The target is bS16, a protein of the small subunit of the bacterial ribosome. Its binding site spans strands, a helix and nearby loops, and mixes basic, polar and hydrophobic side chains. The binder is a nanobody (VHH).

Target sequence: MAVKIRLQRAGTNKKPFYRIVAVDERKKRDGKFVEQLGRYQPIVDGEQFIINEEKLFRWLGNGAQPTHTIKQLLKKRGVWQKFKSKK

Starting nanobody: EVQLLESGGGLVQPGGSLRLSCAASGFSLSNYAVSWVRQAPGKGPEWVSGISVVIRSTYYADSVKGRFTISRDNSKNTLYLQMNSLRAEDTAVYYCARGKDDTDTELDDIDYRGQGTLVTVSS

Structure prediction before any mutation:
């Protein structure tokens, strides 16, 4: 309930880089996160999306709420469907 | 400097349509996550629809999916919400909202919003 899964912008304006993080929503937007779950880089030739599914599924199973952007990203990559098909 | 001005609200019968507009100034819509949020009388705010720049996708609350369409025109720096098949429960003040960056416009991530435009769906 108190944990949100969201993108955290990092990198530069020329090369955007996002962390996928678990954040305690009571700690507000001070840049701190509980745990990094992966990364997303929309403008690279290599692997754009990297996620630790074990960590992600543990947080989701414990009630962490993904933002709309995270949920859509997970759906586009098939990861949300994998989570829902377990248990 | 940052301003969002909503327009297009009004009185409409159930089943009708309205198109809301949000003129943005002081920033470029193409650089920020943006959304529509509504607040019915006596209720808390409800996220309706959003655009993510990061994944170039649009999203909708389940309550409006299939009936509402969010869009933007970057040349006019304007965000739109096309509302079809309106119902009484869609009655609310509708706000255009901007997030702090290009990632999310969850209710607690909203940086700026306008004064809103009232939509009333009633016979």
């Amino acid at each position: 309930m108190a944990v949100k899964i969201r993108l955290q912008r990092a990198g530069t304006n020329k090369k955007p880089f996002y962390r996928i993080v678990a954040v305690d929503e009571r700690k507000k937007r001070d840049g701190k996160f509980v745990e990094q779950l992966g990364r997303y880089q929309p403008i690279v030739d290599g692997e754009q999306f990297i996620i630790n599914e074990e960590k992600l599924f543990r947080w989701l199973g414990n009630g962490a709420q993904p933002t709309h952007t995270i949920k859509q990203l997970l759906k586009k990559r098939g990861v949300w469907q994998k989570f829902k098909s377990k248990k | 400097e940052v301003q969002l001005l909503e327009s297009g609200g009004g009185l409409v019968q159930p089943g009708g349509s309205l198109r809301l507009s949000c003129a943005a100034s002081g920033f470029s819509l193409s650089n920020y996550a943006v959304s529509w949020v509504r607040q019915a009388p006596g209720k808390g705010p409800e996220w309706v629809s959003g655009i993510s720049v990061v994944i170039r996708s649009t999203y909708y609350a389940d309550s409006v999916k299939g009936r509402f369409t969010i869009s933007r025109d970057n040349s006019k720096n304007t965000l739109y919400l096309q509302m079809n098949s309106l119902r009484a429960e869609d009655t609310a003040v509708y706000y255009c909202a901007r997030g702090k960056d290009d990632t999310d416009t969850e209710l607690d991530d909203i940086d700026y919003r306008g004064q809103g435009t009232l939509v009333t769906v009633s016979s």

All structures and outcomes here are computed predictions, and none comes from an experiment. Residues are numbered sequentially along each chain, not by an antibody scheme. Each candidate changes the template, meaning the best nanobody so far, and is compared with it.

Q: What happens with D104T, in the nanobody's CDR3?

A: Predicted affinity is lower, and the template stays. D104 forms a salt bridge with target R6 and hydrogen bonds with target T67 and T69. With threonine, the binder cannot be placed reliably, which suggests that a small hydroxyl is a poor substitute for a carboxylate among these polar groups.

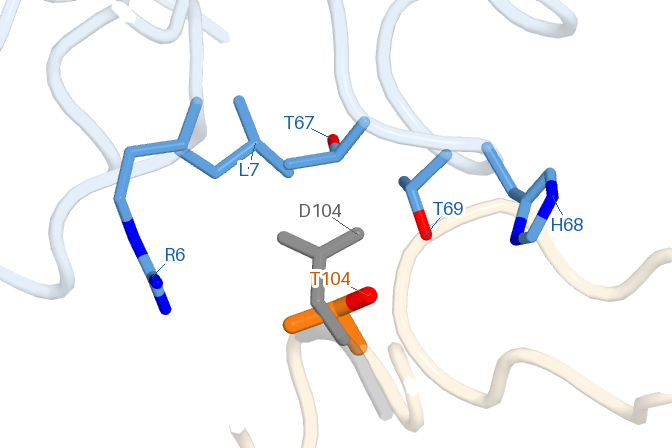
D104T is shown with the old side chain in gray, the new one in orange, and target R6, L7, T67, H68 and T69 in blue. Throughout, dashed lines are the polar contacts of just the one model drawn; the discussion ignores those that don't recur across predictions.

Q: How does I55S, in CDR2, fare?

A: The calculation strongly disfavors it, so it is dropped. I55 rests against target Y40, Q72 and L73, while the serine candidate has no dependable binding geometry. Serine is probably too small and polar to cover this largely hydrophobic patch.

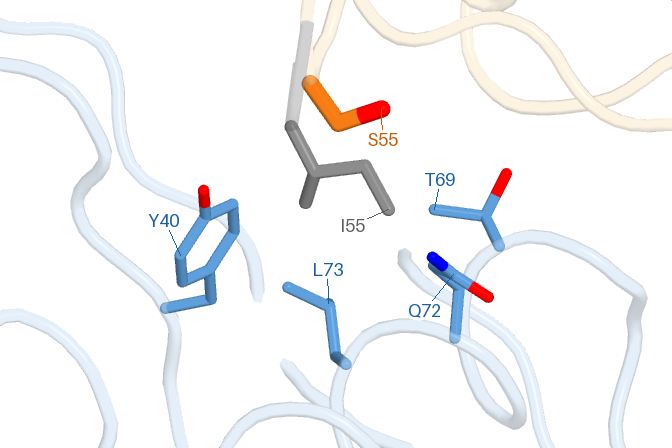
I55S is shown beside target Y40, T69, Q72 and L73.

Q: What about D109Y, in CDR3?

A: Predicted affinity is higher, and this candidate becomes the template. The aspartate's salt bridge to target R6 gives way to a tyrosine that both hydrogen bonds to that arginine and lies against it. Binder S52 also gains a hydrogen bond to target T69. The ring's broad contact may be worth more here than the charge pair.

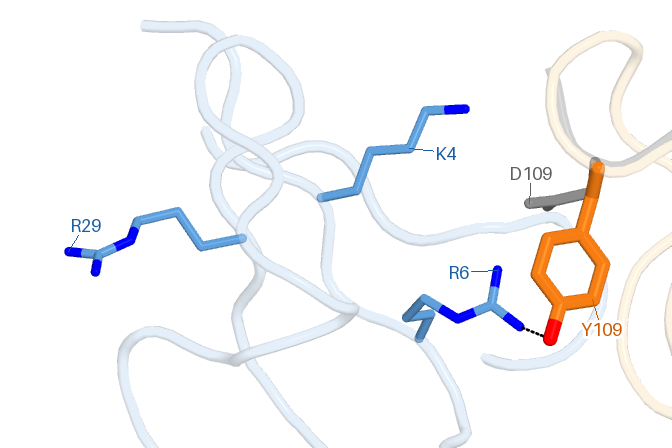
D109Y is shown with target K4, R6 and R29.

Q: What follows from D102F, also in CDR3?

A: Predicted affinity is far lower, and the change is set aside. D102 makes a salt bridge with target R9 and a hydrogen bond with target Y18. A phenylalanine side chain can make neither, a likely reason why no trustworthy complex emerges.

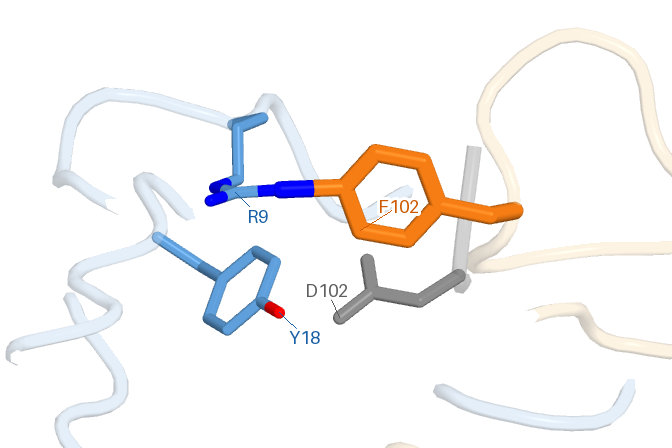
D102F is shown next to target R9 and Y18.

Q: How does the CDR3 pair T103I + Y109M compare with the template?

A: It is heavily disfavored by the calculation and is not kept. I103 still touches target L7 and Y18, and M109 still touches target R6, but both positions lose their hydrogen bonds to that arginine. Binder V54 also leaves target L7, and binder I55 loses its backbone hydrogen bond to target K76. The missing polar contacts may explain the drop, though neither change can be blamed alone.

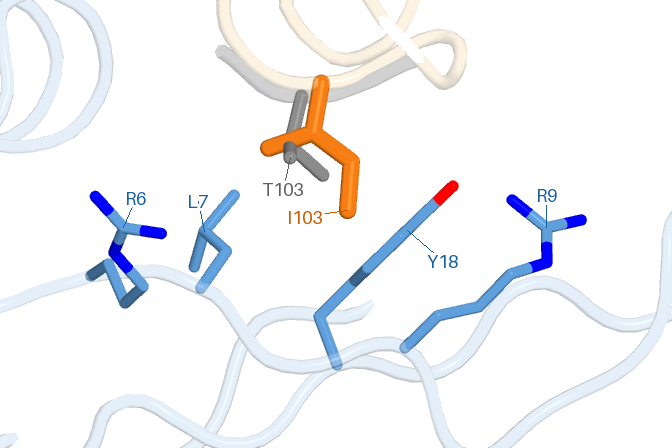
T103I is shown among target R6, L7, R9 and Y18.

Q: What comes of Y59I + D104E, which spans CDR2 and CDR3?

A: The calculation favors it, and both changes join the template. I59 keeps the tyrosine's contacts with target H68 and Q72 and also meets T69. E104 lies against target R6 without the former salt bridge, retains hydrogen bonds to target T67 and T69, and adds one to the backbone of target L7. Elsewhere, binder S57 gains a hydrogen bond to target Q72, while binder S52, T103 and Y109 lose hydrogen bonds. Glutamate's longer reach or isoleucine's fit against the helix could be responsible.

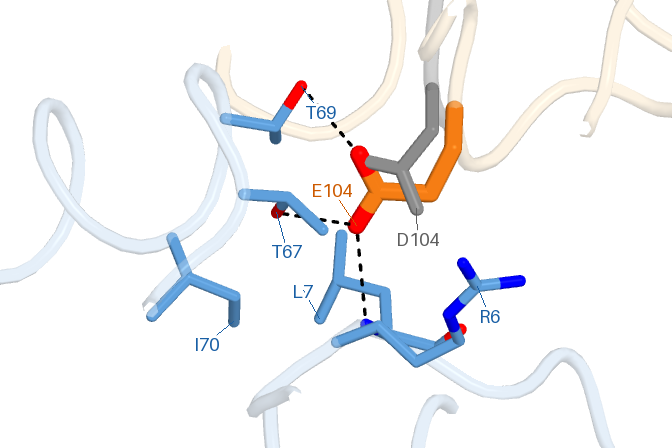
D104E is shown with target R6, L7, T67, T69 and I70.

Q: Where does I55V + D101Y lead?

A: It leads to much lower predicted affinity, so the template holds. In CDR2, I55 contacts target Y40, T69, Q72 and L73, whereas D101 in CDR3 only grazes target R9. The candidate's placement is too uncertain to read new contacts from it. Valine may underfill the patch, or the added tyrosine may be hard to accommodate.

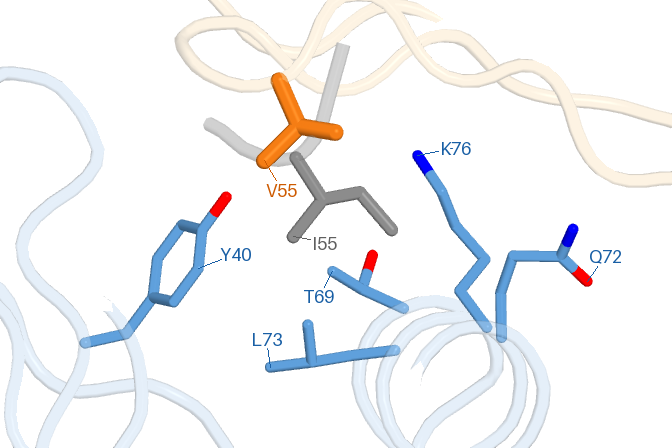
I55V, laid onto the earlier design's pose, is shown with target Y40, T69, Q72, L73 and K76.

Q: What does D102E do?

A: Predicted affinity is about the same, and the template keeps D102. Glutamate reproduces the salt bridge to target R9 and the hydrogen bond to target Y18. Set beside D102F, this suggests that the acidic group matters more than the exact length of the side chain carrying it.

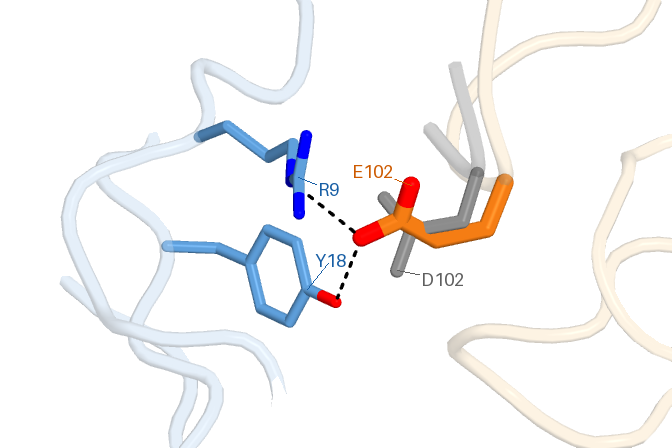
D102E is shown beside target R9 and Y18.

Q: How about T58L + D102W + D108Y?

A: The calculation strongly disfavors the trio, and none is carried forward. T58 in CDR2 only brushes target Q72, but D102 and D108 in CDR3 form salt bridges with target R9 and K4, respectively. The new complex cannot be modelled with confidence. Trading both acids for bulky neutral rings is a plausible cause, although the separate effects are unknown.

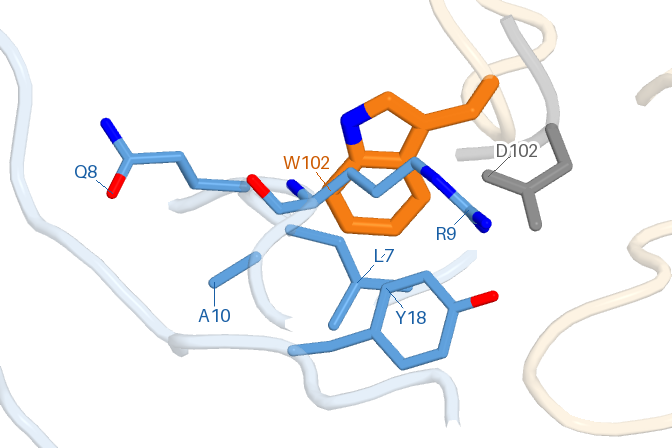
D102W, overlaid on the earlier design's pose, is shown with target L7, Q8, R9, A10 and Y18.

Q: What is the effect of T103Q, in CDR3?

A: Predicted affinity is far lower, so threonine stays. In this template T103 nestles against target L7, R9 and Y18. Glutamine keeps only L7 of these, though it gains a backbone hydrogen bond to target T69. Binder I55, I59 and D102 also lose contacts, so the longer side chain seems to fit poorly and disturb the wider interface.

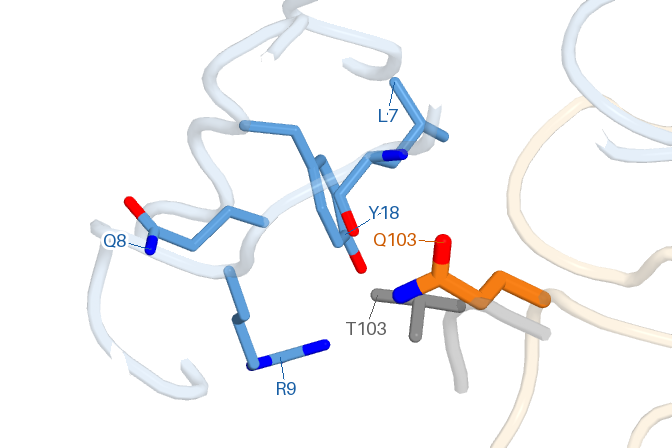
T103Q is shown with target L7, Q8, R9 and Y18.

Q: What happens when CDR2 takes I55Y + R56G + S57Q?

A: This candidate is sharply disfavored by the calculation and is discarded. Y55 only skims target Y40 and K76, giving up the isoleucine's close fit. G56 loses the arginine's faint contact with target K76, and Q57 lacks the serine's hydrogen bond to target Q72. Tyrosine may be the wrong shape for the patch, and glycine may loosen the loop, but the changes are not tested apart.

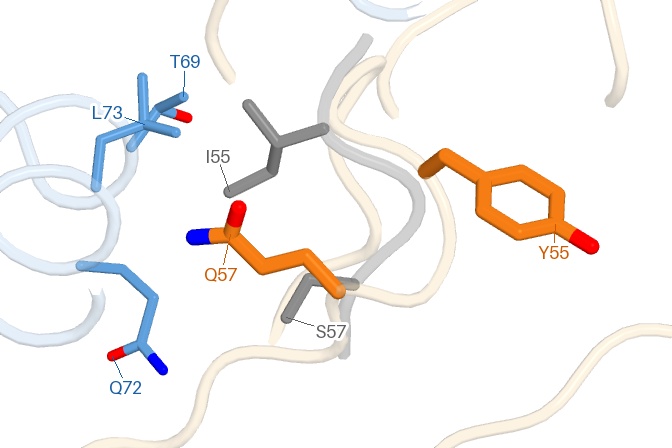
I55Y + S57Q is shown near target T69, Q72 and L73, with the old binder laid onto the new pose.

Q: How does S57V + I59H + Y109K turn out?

A: Its predicted affinity is much lower, leaving the template as it is. No reliable arrangement is found, so any explanation rests on the old contacts. Valine cannot supply the serine's hydrogen bond to target Q72, and histidine puts a polar ring where I59 meets target H68, T69 and Q72. Lysine brings a positive charge near target R6. Any of these could contribute.

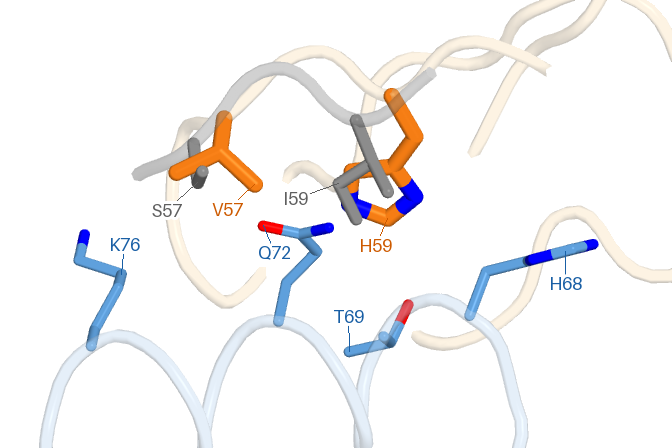
S57V + I59H is shown with target H68, T69, Q72 and K76.

Q: And N31G, in CDR1?

A: Predicted affinity is essentially unchanged, and N31 is retained. Neither asparagine nor glycine makes lasting contact with the target, which probably explains the indifference.

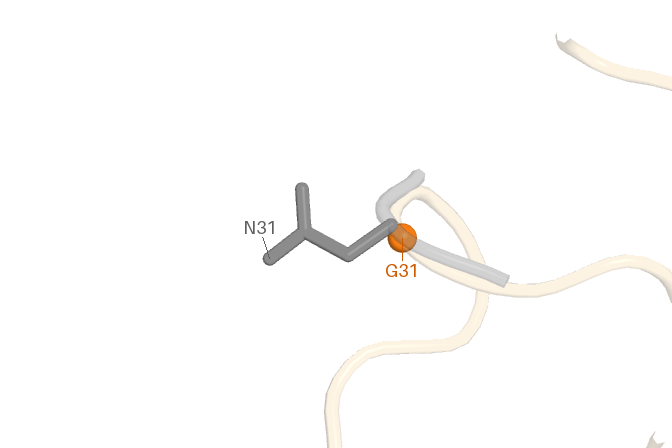
N31G is shown with no target residue close enough to be drawn.

Q: What results from S57L + E106S + D108Q?

A: The calculation disfavors it by a wide margin, and it is not adopted. In the template, S57 hydrogen bonds to target Q72, E106 hydrogen bonds to both the side chain and the backbone of target H68, and D108 pairs with target K4. All three replacements make only glancing contact, and binder I55 loses its hold on target Q72 and K76. Removing these polar anchors together probably loosens both CDR2 and CDR3.

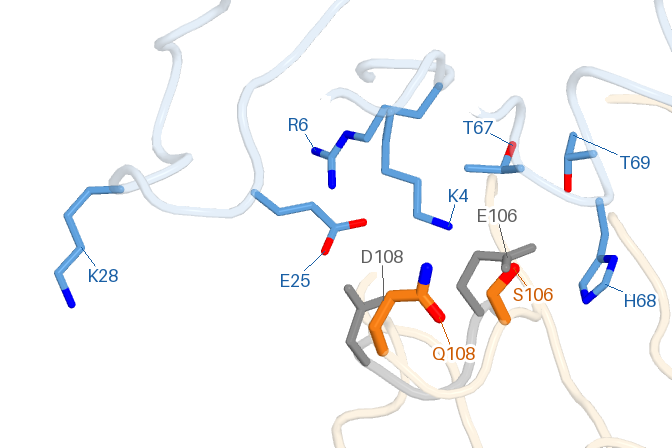
E106S + D108Q is shown with target K4, R6, E25, K28, T67 and H68.

Q: How does V54M + T58S + D102I fare?

A: Predicted affinity is far lower, and the template is unchanged. V54 in CDR2 sits against target L7, Y18 and Y40, while T58 hardly reaches the target. The candidate has no convincing bound position. Isoleucine cannot replace the acid's bonds to target R9 and Y18, and methionine may crowd the valine's niche, but their shares of the loss cannot be separated.

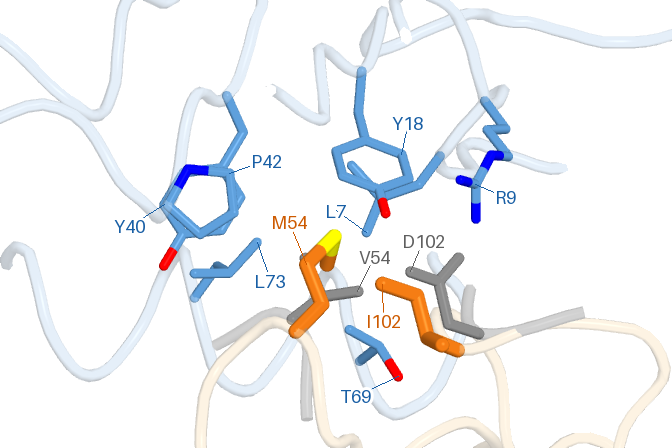
V54M + D102I is shown with target L7, R9, Y18, Y40, P42, T69 and L73.

Q: What about D102E + T105N + E106D, all in CDR3?

A: Predicted affinity is higher, and all three changes enter the template. E102 preserves the bonds to target R9 and Y18. N105 lightly touches target H68 and T69, where threonine has no steady contact. D106 gives up the hydrogen bond to the side chain of target H68, keeps the one to its backbone, and gains a salt bridge with target K4. Binder Y109 also gains a hydrogen bond to target E25. Since D102E alone makes little difference, the new salt bridge is an appealing explanation, but no candidate isolates it.

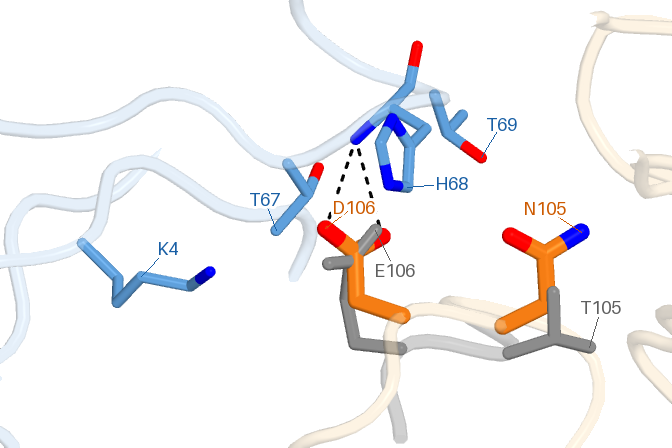
T105N + E106D is shown with target K4, T67, H68 and T69.

The best design overall carries Y59I + D102E + D104E + T105N + E106D + D109Y. Its predicted affinity is far higher than that of the starting nanobody, and its interface is modelled with confidence.

Final nanobody: EVQLLESGGGLVQPGGSLRLSCAASGFSLSNYAVSWVRQAPGKGPEWVSGISVVIRSTIYADSVKGRFTISRDNSKNTLYLQMNSLRAEDTAVYYCARGKDETENDLDYIDYRGQGTLVTVSS

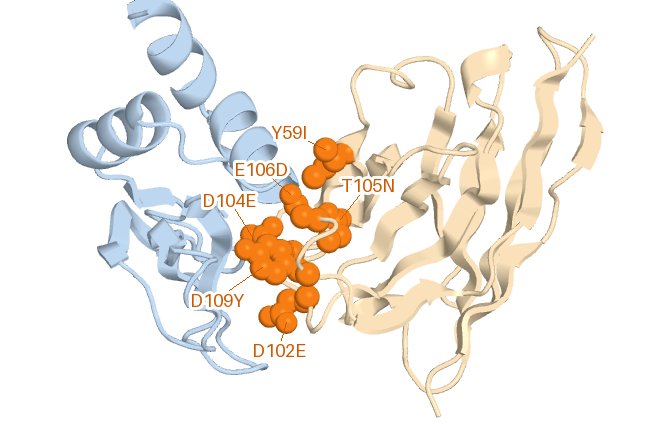
The whole final complex is shown with the target in pale blue, the binder in pale orange, and the side chains that differ from the start as orange spheres.

For this target, the predictions favor a binder that combines aliphatic contacts from CDR2 with an acidic CDR3. Binder V54 covers target L7, Y18 and Y40, and binder I55 spans target Y40 and the helix at T69, Q72 and L73. Binder I59 lies along the same helix, with framework W47 against target H68.

In CDR3, the favored pattern has aspartate or glutamate at 102 facing target R9 and Y18, a compact threonine at 103, and an acid at 104 within hydrogen bonding reach of target T67. Acids at 106 and 108 pair with target K4. Charge is not preferred everywhere, however: at binder position 109, beside target R6 and E25, the calculation favors tyrosine over aspartate.

The clearest things to avoid, according to the single changes, are a small polar residue at binder position 55, a hydrophobic ring at 102, a longer side chain such as glutamine at 103, and loss of the acid at 104. Combined changes also caution, less decisively, against valine or tyrosine at 55, neutral residues at 106 and 108, and methionine or lysine at 109.